# Fitting a nanobody to a BlaI/MecI/CopY family regulator

How can a binder cover nonpolar side chains while satisfying the acidic and basic groups beside them? That is the problem posed by this site on a BlaI/MecI/CopY family transcriptional regulator from Lewinellaceae. The binder is a 116-residue nanobody. All structures and binding outcomes here come from computation, with no measurements behind them.

Target, possibly one domain of the protein: MQKLAPREEEIMLILWRLEKAFVKEIVEEFPEPKPHYNSISTMVRILEDKGFVGHRAFGRTHQYYPIITQDAYTNLEVEDVVGKYFDSSFSKMISHFAKKEKVSSGELEEILRMIKKREEK

Starting nanobody: EVQLQASGGGLVQAGGSLRLSCAASRSISSFFLMGWYRQAPGKQRELVASILRDGSTYYPDSVKGRFAISRDNAENTVYLQMNSLKPEDTAVYYCNTRPNADSEFWGQGTQVTVSS

Computed backbone of the complex, before any changes:
């Protein structure tokens, strides 16, 4: 299993929102029917082993928090899509959506402005 | 495919220092995540340091301030500097990488033993 499983992604989304949580609190964020505590606990340990989640001990229990930020994970997932379908070229990806009129010239000008502003630093 | 070779373990007295090395078979400059884990007998493996592609680092509370992860892209090597070592740091240490979303690679372990 190379990517996060769907349930692991759900847990990460919860942790990014809560910032820190015990397993009980993570379980409570799921819609009904709630997943079993032990199932979530096991998946949180898998995420910890993958380097996505850390913990702080509070007596016999652990409070968990994300190590990998949502921004870092988003970049990882986007790079994967660009690599697989656009030959690792963001230019090809942008061109693809521009041809389908999903990206306006105004949006492209704003992006260019952002890039130029960063280059001034 | 990435092959990782960990080295630098050994016996050291409490309060001492060691530097572990993890040499990669390919360029590491683009790797998303590299890290060091340890496993003591009868214990679960735990992350002790990681470094992202952007240079940001993470340490759990148990080693924060004593351990430092760094990388040398020219030598395709990641280092773990371990200072102020304690007997509870005794474990087999493993380096690990996730170069992208789809892959994970582990090195062979190197034994670190801290005597009291």
């Amino acid at each position: 299993m190379q990517k996060l499983a769907p349930r692991e992604e759900e847990i990460m989304l919860i942790l990014w929102r809560l910032e820190k949580a015990f397993v009980k609190e993570i379980v409570e964020e799921f819609p009904e029917p709630k997943p079993h505590y032990n199932s979530i606990s096991t998946m949180v340990r898998i995420l910890e082993d993958k380097g996505f989640v850390g913990h702080r001990a509070f007596g016999r229990t652990h409070q968990y928090y994300p190590i990998i930020t949502q921004d870092a994970y988003t970049n990882l997932e986007v790079e994967d899509v660009v690599g697989k379908y656009f030959d690792s070229s963001f230019s090809k990806m942008i061109s693809h959506f521009a041809k389908k009129e999903k990206v306006s010239s105004g949006e492209l000008e704003e992006i260019l402005r952002m890039i130029k502003k960063r280059e001034e630093k | 495919e990435v092959q990782l070779q960990a080295s630098g373990g050994g016996l050291v007295q409490a309060g001492g220092s060691l530097r572990l090395s993890c040499a990669a078979s390919r360029s590491i400059s683009s790797f998303f995540l590299m890290g060091w884990y340890r496993q003591a007998p009868g214990k679960q493996r735990e992350l002790v340091a990681s470094i992202l592609r952007d240079g940001s680092t993470y340490y759990p509370d148990s080693v924060k301030g004593r351990f430092a992860i760094s990388r040398d892209n020219a030598e395709n090597t990641v280092y773990l500097q371990m200072n102020s070592l304690k007997p509870e740091d005794t474990a087999v240490y493993y380096c690990n990488t996730r170069p992208n979303a789809d892959s994970e690679f582990w090195g062979q372990g190197t034994q670190v033993t801290v005597s009291s």

Numbering runs sequentially along each chain, without an antibody scheme. Mutations are always in the binder, and each trial is compared with the baseline, the best design so far.

## CDR3 and CDR2 beside the target's helices

Trial 1. What does N100I, in CDR3, do?

Result: The mutation is predicted to be strongly deleterious. Asn100 only grazes target Leu76, and the isoleucine variant has no reliable pose. So light a contact does not explain the loss; asparagine may help shape the loop.

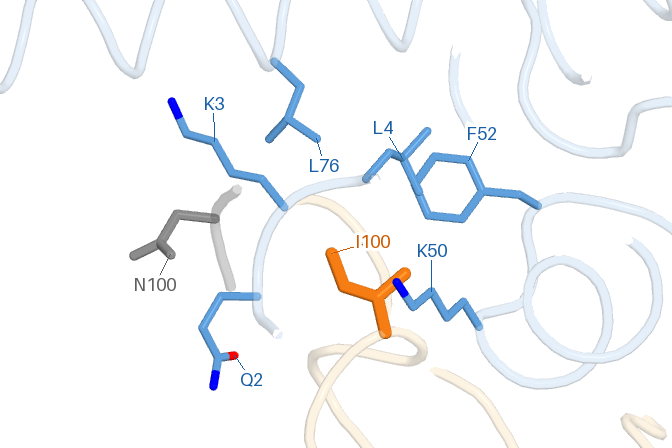
N100I, overlaid on the earlier pose, with the old side chain gray, the new one orange and target residues, including Lys3 and Leu76, blue. Dashes in these pictures mark polar contacts in a single prediction; the text counts only contacts that most of the models share.

Trial 2. How does R53F, in CDR2, fare?

Result: It is predicted to be strongly deleterious. Arg53 forms a salt bridge with target Glu79, which phenylalanine cannot do. The variant cannot be placed confidently, suggesting that this charge pair helps anchor the binder.

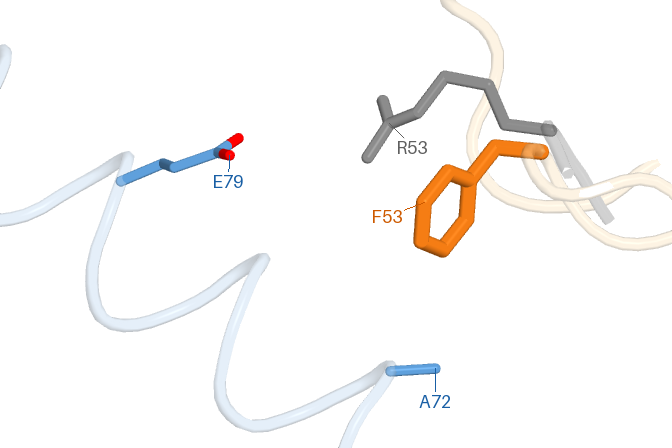
R53F with target Ala72 and Glu79.

Trial 3. What follows from D102R and S103A together in CDR3?

Result: The pair is predicted to be beneficial and joins the baseline. Asp102 bridges to target Lys84 but sits near the like-charged Asp80. Arg102 reverses this, bridging to Asp80 while lying near Lys84. It also packs against target Met1, Lys3 and Asp80 and makes a backbone hydrogen bond with Gln2. Ser103 brushes Gln2, whereas Ala103 has no lasting contact. The arginine plausibly drives the gain, but neither mutation is tested alone.

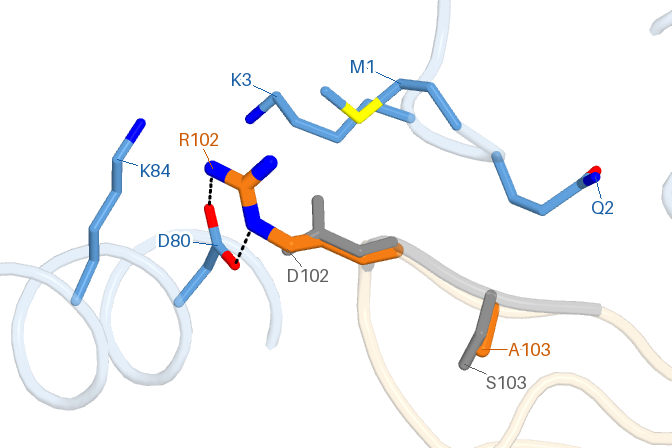
D102R and S103A with target Gln2, Asp80 and Lys84.

Trial 4. What happens with R102F?

Result: This change is predicted to be strongly deleterious. No dependable pose remains. Phenylalanine offers bulk but cannot reproduce the salt bridge to target Asp80, so packing alone seems insufficient here.

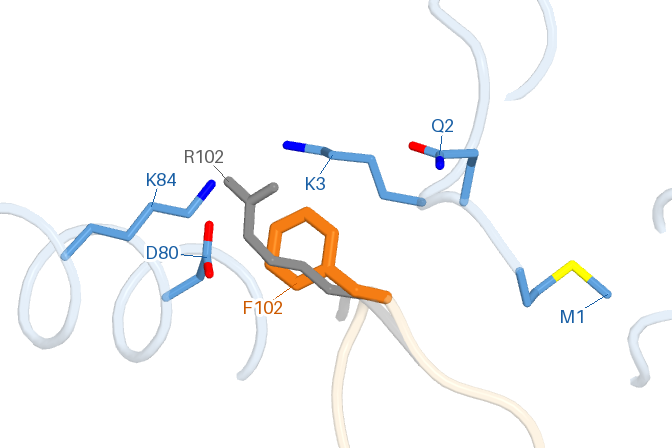
R102F with target Lys3, Asp80 and Lys84.

## CDR3 at the target's amino terminus and Lys50

Trial 5. How do R98K and E104K act together in CDR3?

Result: The combination is predicted to be strongly deleterious. In the baseline, Arg98 packs against target Lys50 despite their like charges, and Glu104 has no stable contact. The variant's pose is uncertain. Added positive charge near a basic patch could be responsible, but this trial cannot separate the mutations.

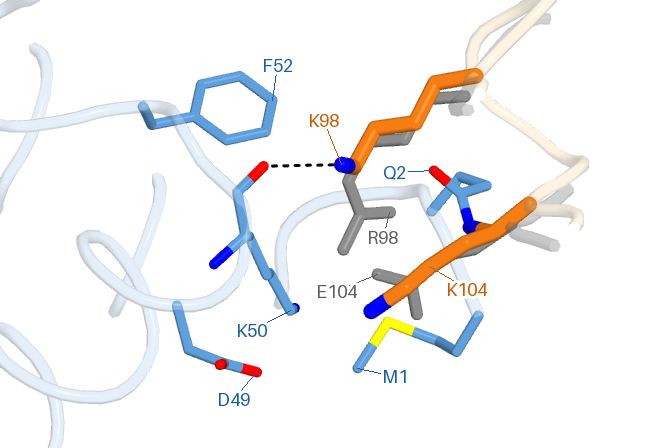
R98K and E104K with target Gln2, Asp49 and Lys50.

Trial 6. What is the effect of R98W?

Result: R98W is predicted to be strongly deleterious, and the pose becomes unreliable. Tryptophan removes the like charge beside target Lys50, but its rigid rings may not fit where a flexible chain does.

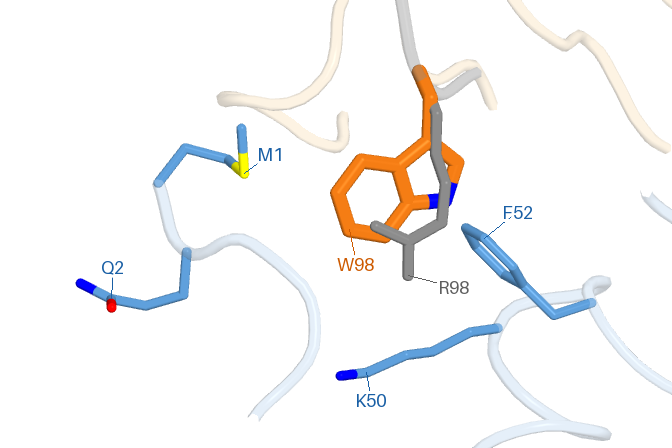
R98W with target Gln2, Lys50 and Phe52.

Trial 7. How does R102H compare with the baseline?

Result: It is predicted to be deleterious, though less so than R102F. His102 hydrogen-bonds to target Asp80 and packs against Asp80 and Lys84, but lacks arginine's salt bridge and its contacts with Met1, Gln2 and Lys3. Binder Tyr37 also stops packing on target Asp49. A shorter, mostly neutral side chain appears to be only a partial substitute.

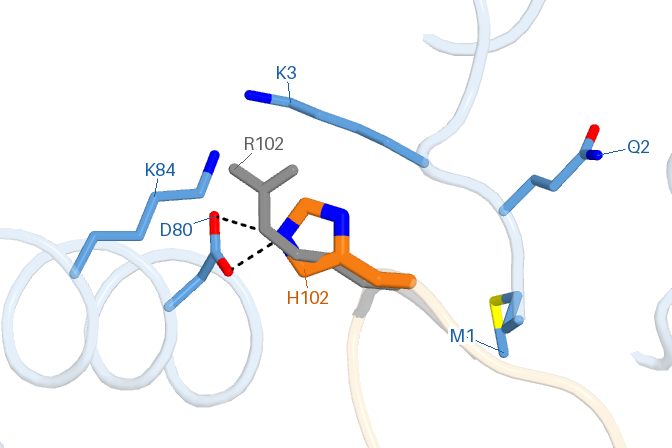
R102H with target Asp80 and Lys84.

## The nonpolar surface from Leu76 to Tyr65

Trial 8. What does F32R, in CDR1, do?

Result: The mutation is predicted to be strongly deleterious. Phe32 rests on target Ile68, Ala72 and Leu76, while the arginine variant finds no trustworthy pose. Burying a charge among these nonpolar groups is probably costly.

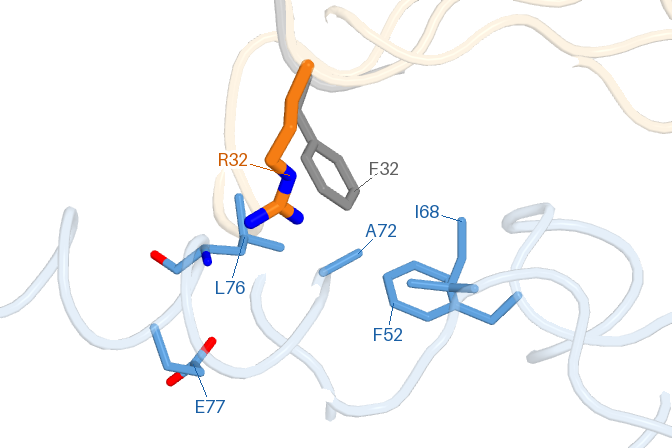
F32R, overlaid on the earlier pose, with target Ile68, Ala72 and Leu76.

Trial 9. What comes of A101P, in CDR3?

Result: Proline is predicted to be strongly deleterious. Ala101 packs against target Leu76 and Asp80, and the variant cannot be positioned reliably. Proline restricts the backbone and removes its amide hydrogen, either of which could disturb a closely fitted loop.

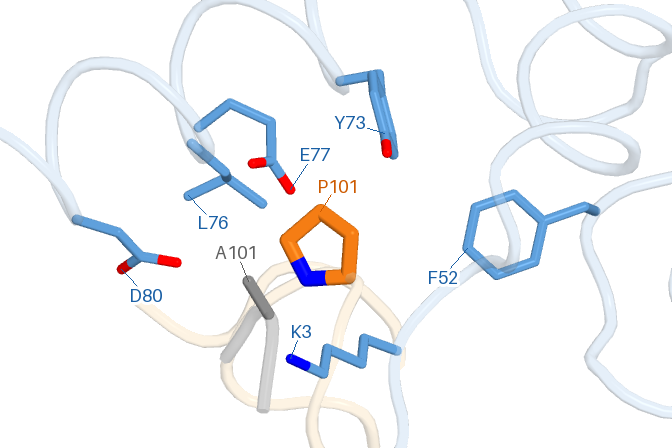
A101P with target Lys3, Leu76 and Asp80.

Trial 10. How does Y58W, in CDR2, fare?

Result: It is predicted to be beneficial and is carried forward. Like Tyr58, Trp58 hydrogen-bonds to target Tyr65 and packs on Tyr65 and Ile67. Unchanged partners leave the gain unexplained, although the larger ring may cover them better.

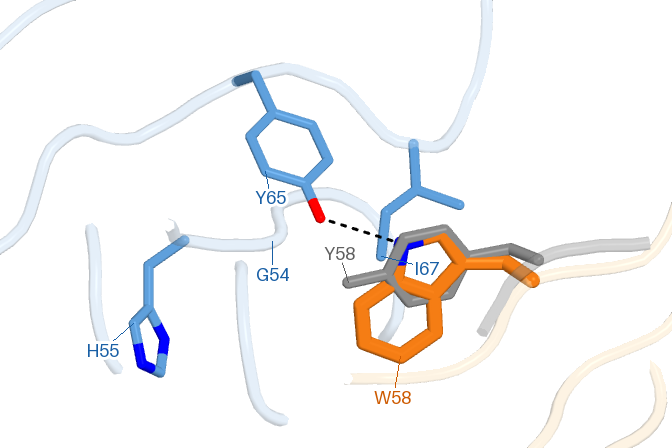
Y58W with target Tyr65 and Ile67.

Trial 11. What follows from L52F in CDR2 with R102N in CDR3?

Result: Together they are predicted to be strongly deleterious, with no credible pose. Leu52 packs on target Ile68, where phenylalanine might crowd it, and asparagine cannot keep Arg102's salt bridge to target Asp80. Either could be responsible.

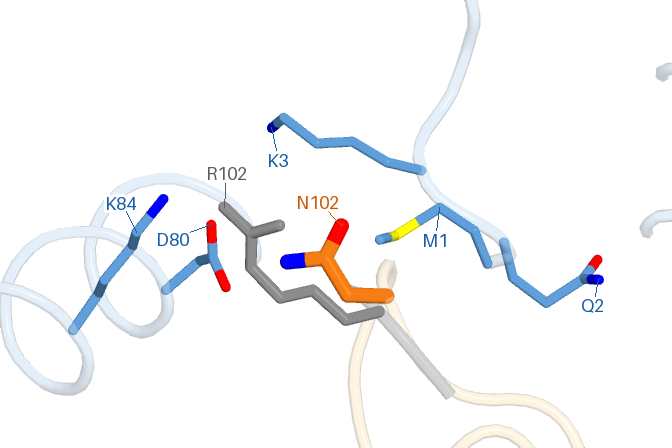
R102N, overlaid on the earlier pose, with target Gln2, Asp80 and Lys84.

## CDR3 against Leu76 and Asp80

Trial 12. What is the effect of A101F?

Result: A101F is predicted to be strongly deleterious. In this baseline, Ala101 makes a backbone hydrogen bond with target Lys3 and packs on Leu76 and Asp80. Phe101 keeps these contacts, adds a backbone bond to Gln2 and packs on Lys3, Tyr73 and Glu77. However, binder Arg102 loses its packing on Asp80, suggesting that the ring displaces its neighbor.

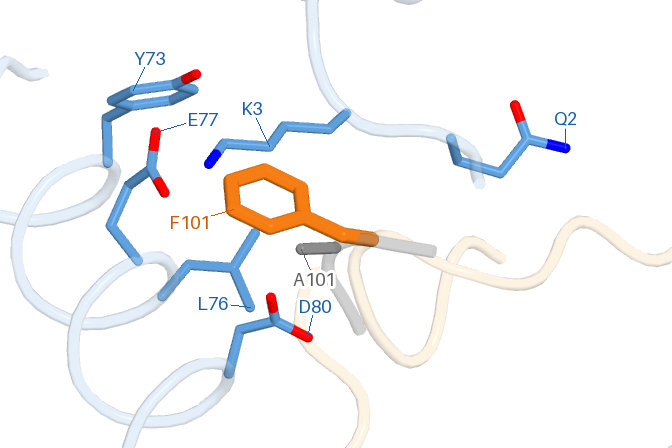
A101F with target Lys3, Tyr73, Leu76 and Asp80.

Trial 13. What happens with N100Q?

Result: This one-carbon extension is predicted to be strongly deleterious. Gln100 skims target Leu76, as Asn100 does, and also Asp80, while binder Ala101 stops packing on Asp80. Together with N100I, this suggests that asparagine's particular geometry positions the loop.

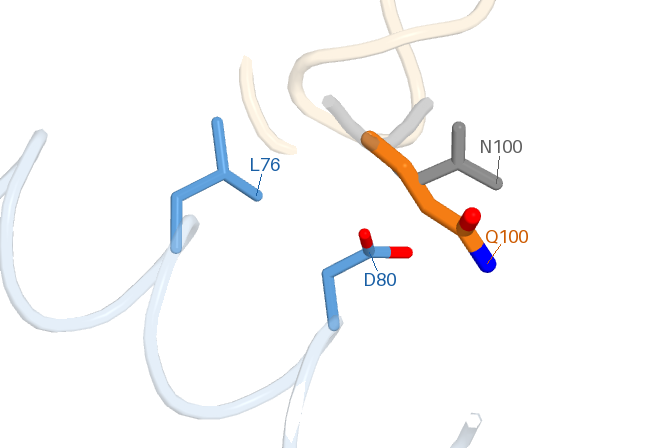
N100Q with target Leu76 and Asp80.

Trial 14. How does A101W compare with the baseline?

Result: Tryptophan is predicted to be strongly deleterious. It packs on target Lys3, Phe52, Tyr73 and Leu76, but loses alanine's backbone bond to Lys3 and contact with Asp80. Binder Arg102 again loses its packing on Asp80. Reaching more residues apparently does not compensate for unseating the loop.

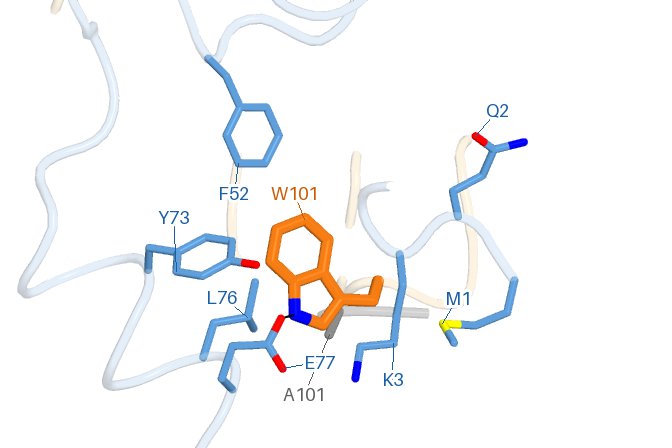
A101W with target Lys3, Phe52, Tyr73 and Leu76.

## Across the three CDR loops

Trial 15. What does W58R, in CDR2, do?

Result: It is predicted to be strongly deleterious and leaves the pose unresolved. Arginine can donate hydrogen bonds, but probably cannot replace the aromatic surface that tyrosine or tryptophan lays on target Tyr65 and Ile67.

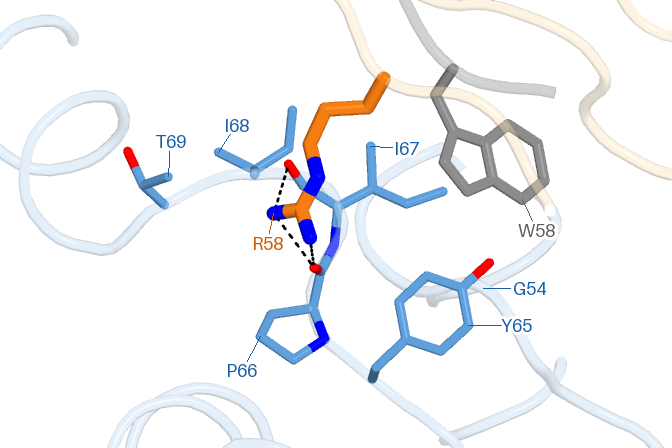
W58R with target Tyr65 and Ile67.

Trial 16. What comes of R98K alone?

Result: The mutation is predicted to be beneficial and enters the baseline. Arg98 here packs on target Lys50 and hydrogen-bonds to its backbone. Lys98 gives up that bond but packs on both Gln2 and Lys50. Elsewhere, binder Leu33 gains packing on target Ile68, and binder Asp61 gains a salt bridge to target Arg56. The slimmer side chain may let the whole binder settle better. This implicates E104K in trial 5, although that baseline lacks Trp58.

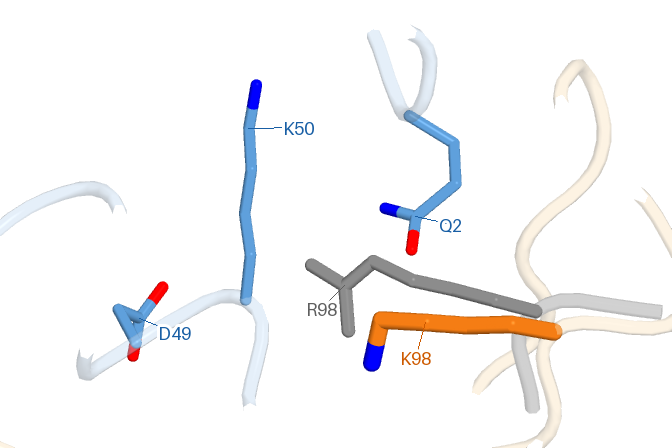
R98K with target Gln2, Asp49 and Lys50.

Trial 17. How do F32Y in CDR1 and R53P in CDR2 act together?

Result: The pair is predicted to be strongly deleterious, with no convincing pose. Tyrosine adds a hydroxyl where Phe32 meets target Ile68, Ala72 and Leu76, while proline removes the salt bridge to target Glu79 and constrains the loop. Their separate effects are unknown.

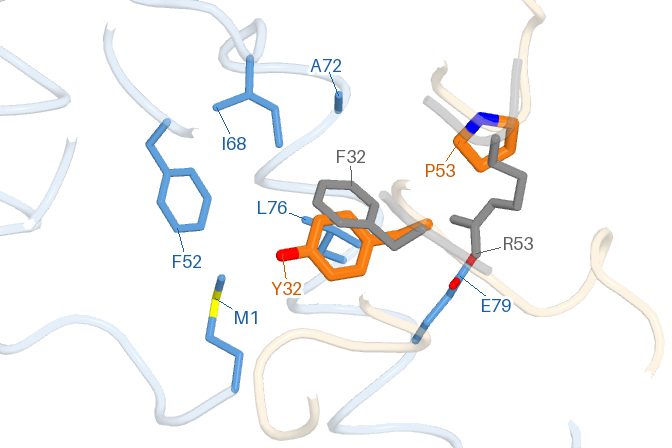
F32Y and R53P with target Ile68, Ala72, Leu76 and Glu79.

## What this target wants from a binder

The best design carries Y58W, R98K, D102R and S103A. It has a confidently modelled interface and is predicted to be a large improvement on the start.

Final nanobody: EVQLQASGGGLVQAGGSLRLSCAASRSISSFFLMGWYRQAPGKQRELVASILRDGSTWYPDSVKGRFAISRDNAENTVYLQMNSLKPEDTAVYYCNTKPNARAEFWGQGTQVTVSS

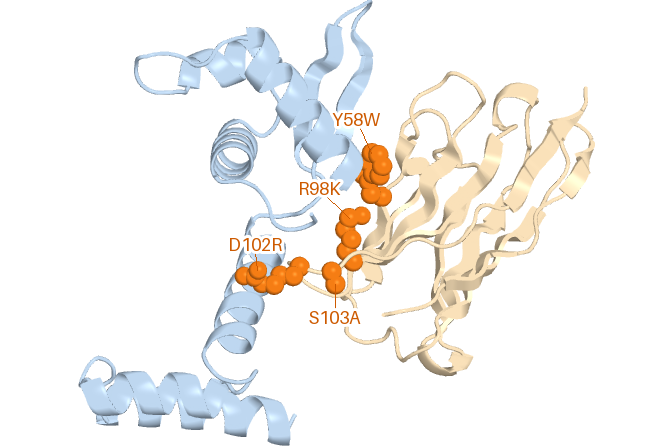
The final complex, with the target pale blue, the binder pale orange and side chains that differ from the start as orange spheres.

The predictions favor nonpolar cover for target Ile68, Ala72 and Leu76, supplied by binder Phe32 with Leu33 and Leu52 joining at Ile68. Target Tyr65 and Ile67 suit a large, hydrogen-bonding aromatic at binder position 58. Arginines at 53 and 102 pair with target Glu79 and Asp80, and a slender lysine at 98 fits beside target Gln2 and Lys50. In the framework, Tyr37 and Arg45 engage target Asp49, and Asp61 pairs with target Arg56, though no trial mutates them.

The predictions also favor keeping Asn100 and the small Ala101. They argue against arginine at 32 or 58, uncharged replacements at 53 or 102, tryptophan at 98, and proline or large rings at 101, even when those rings touch more of the target.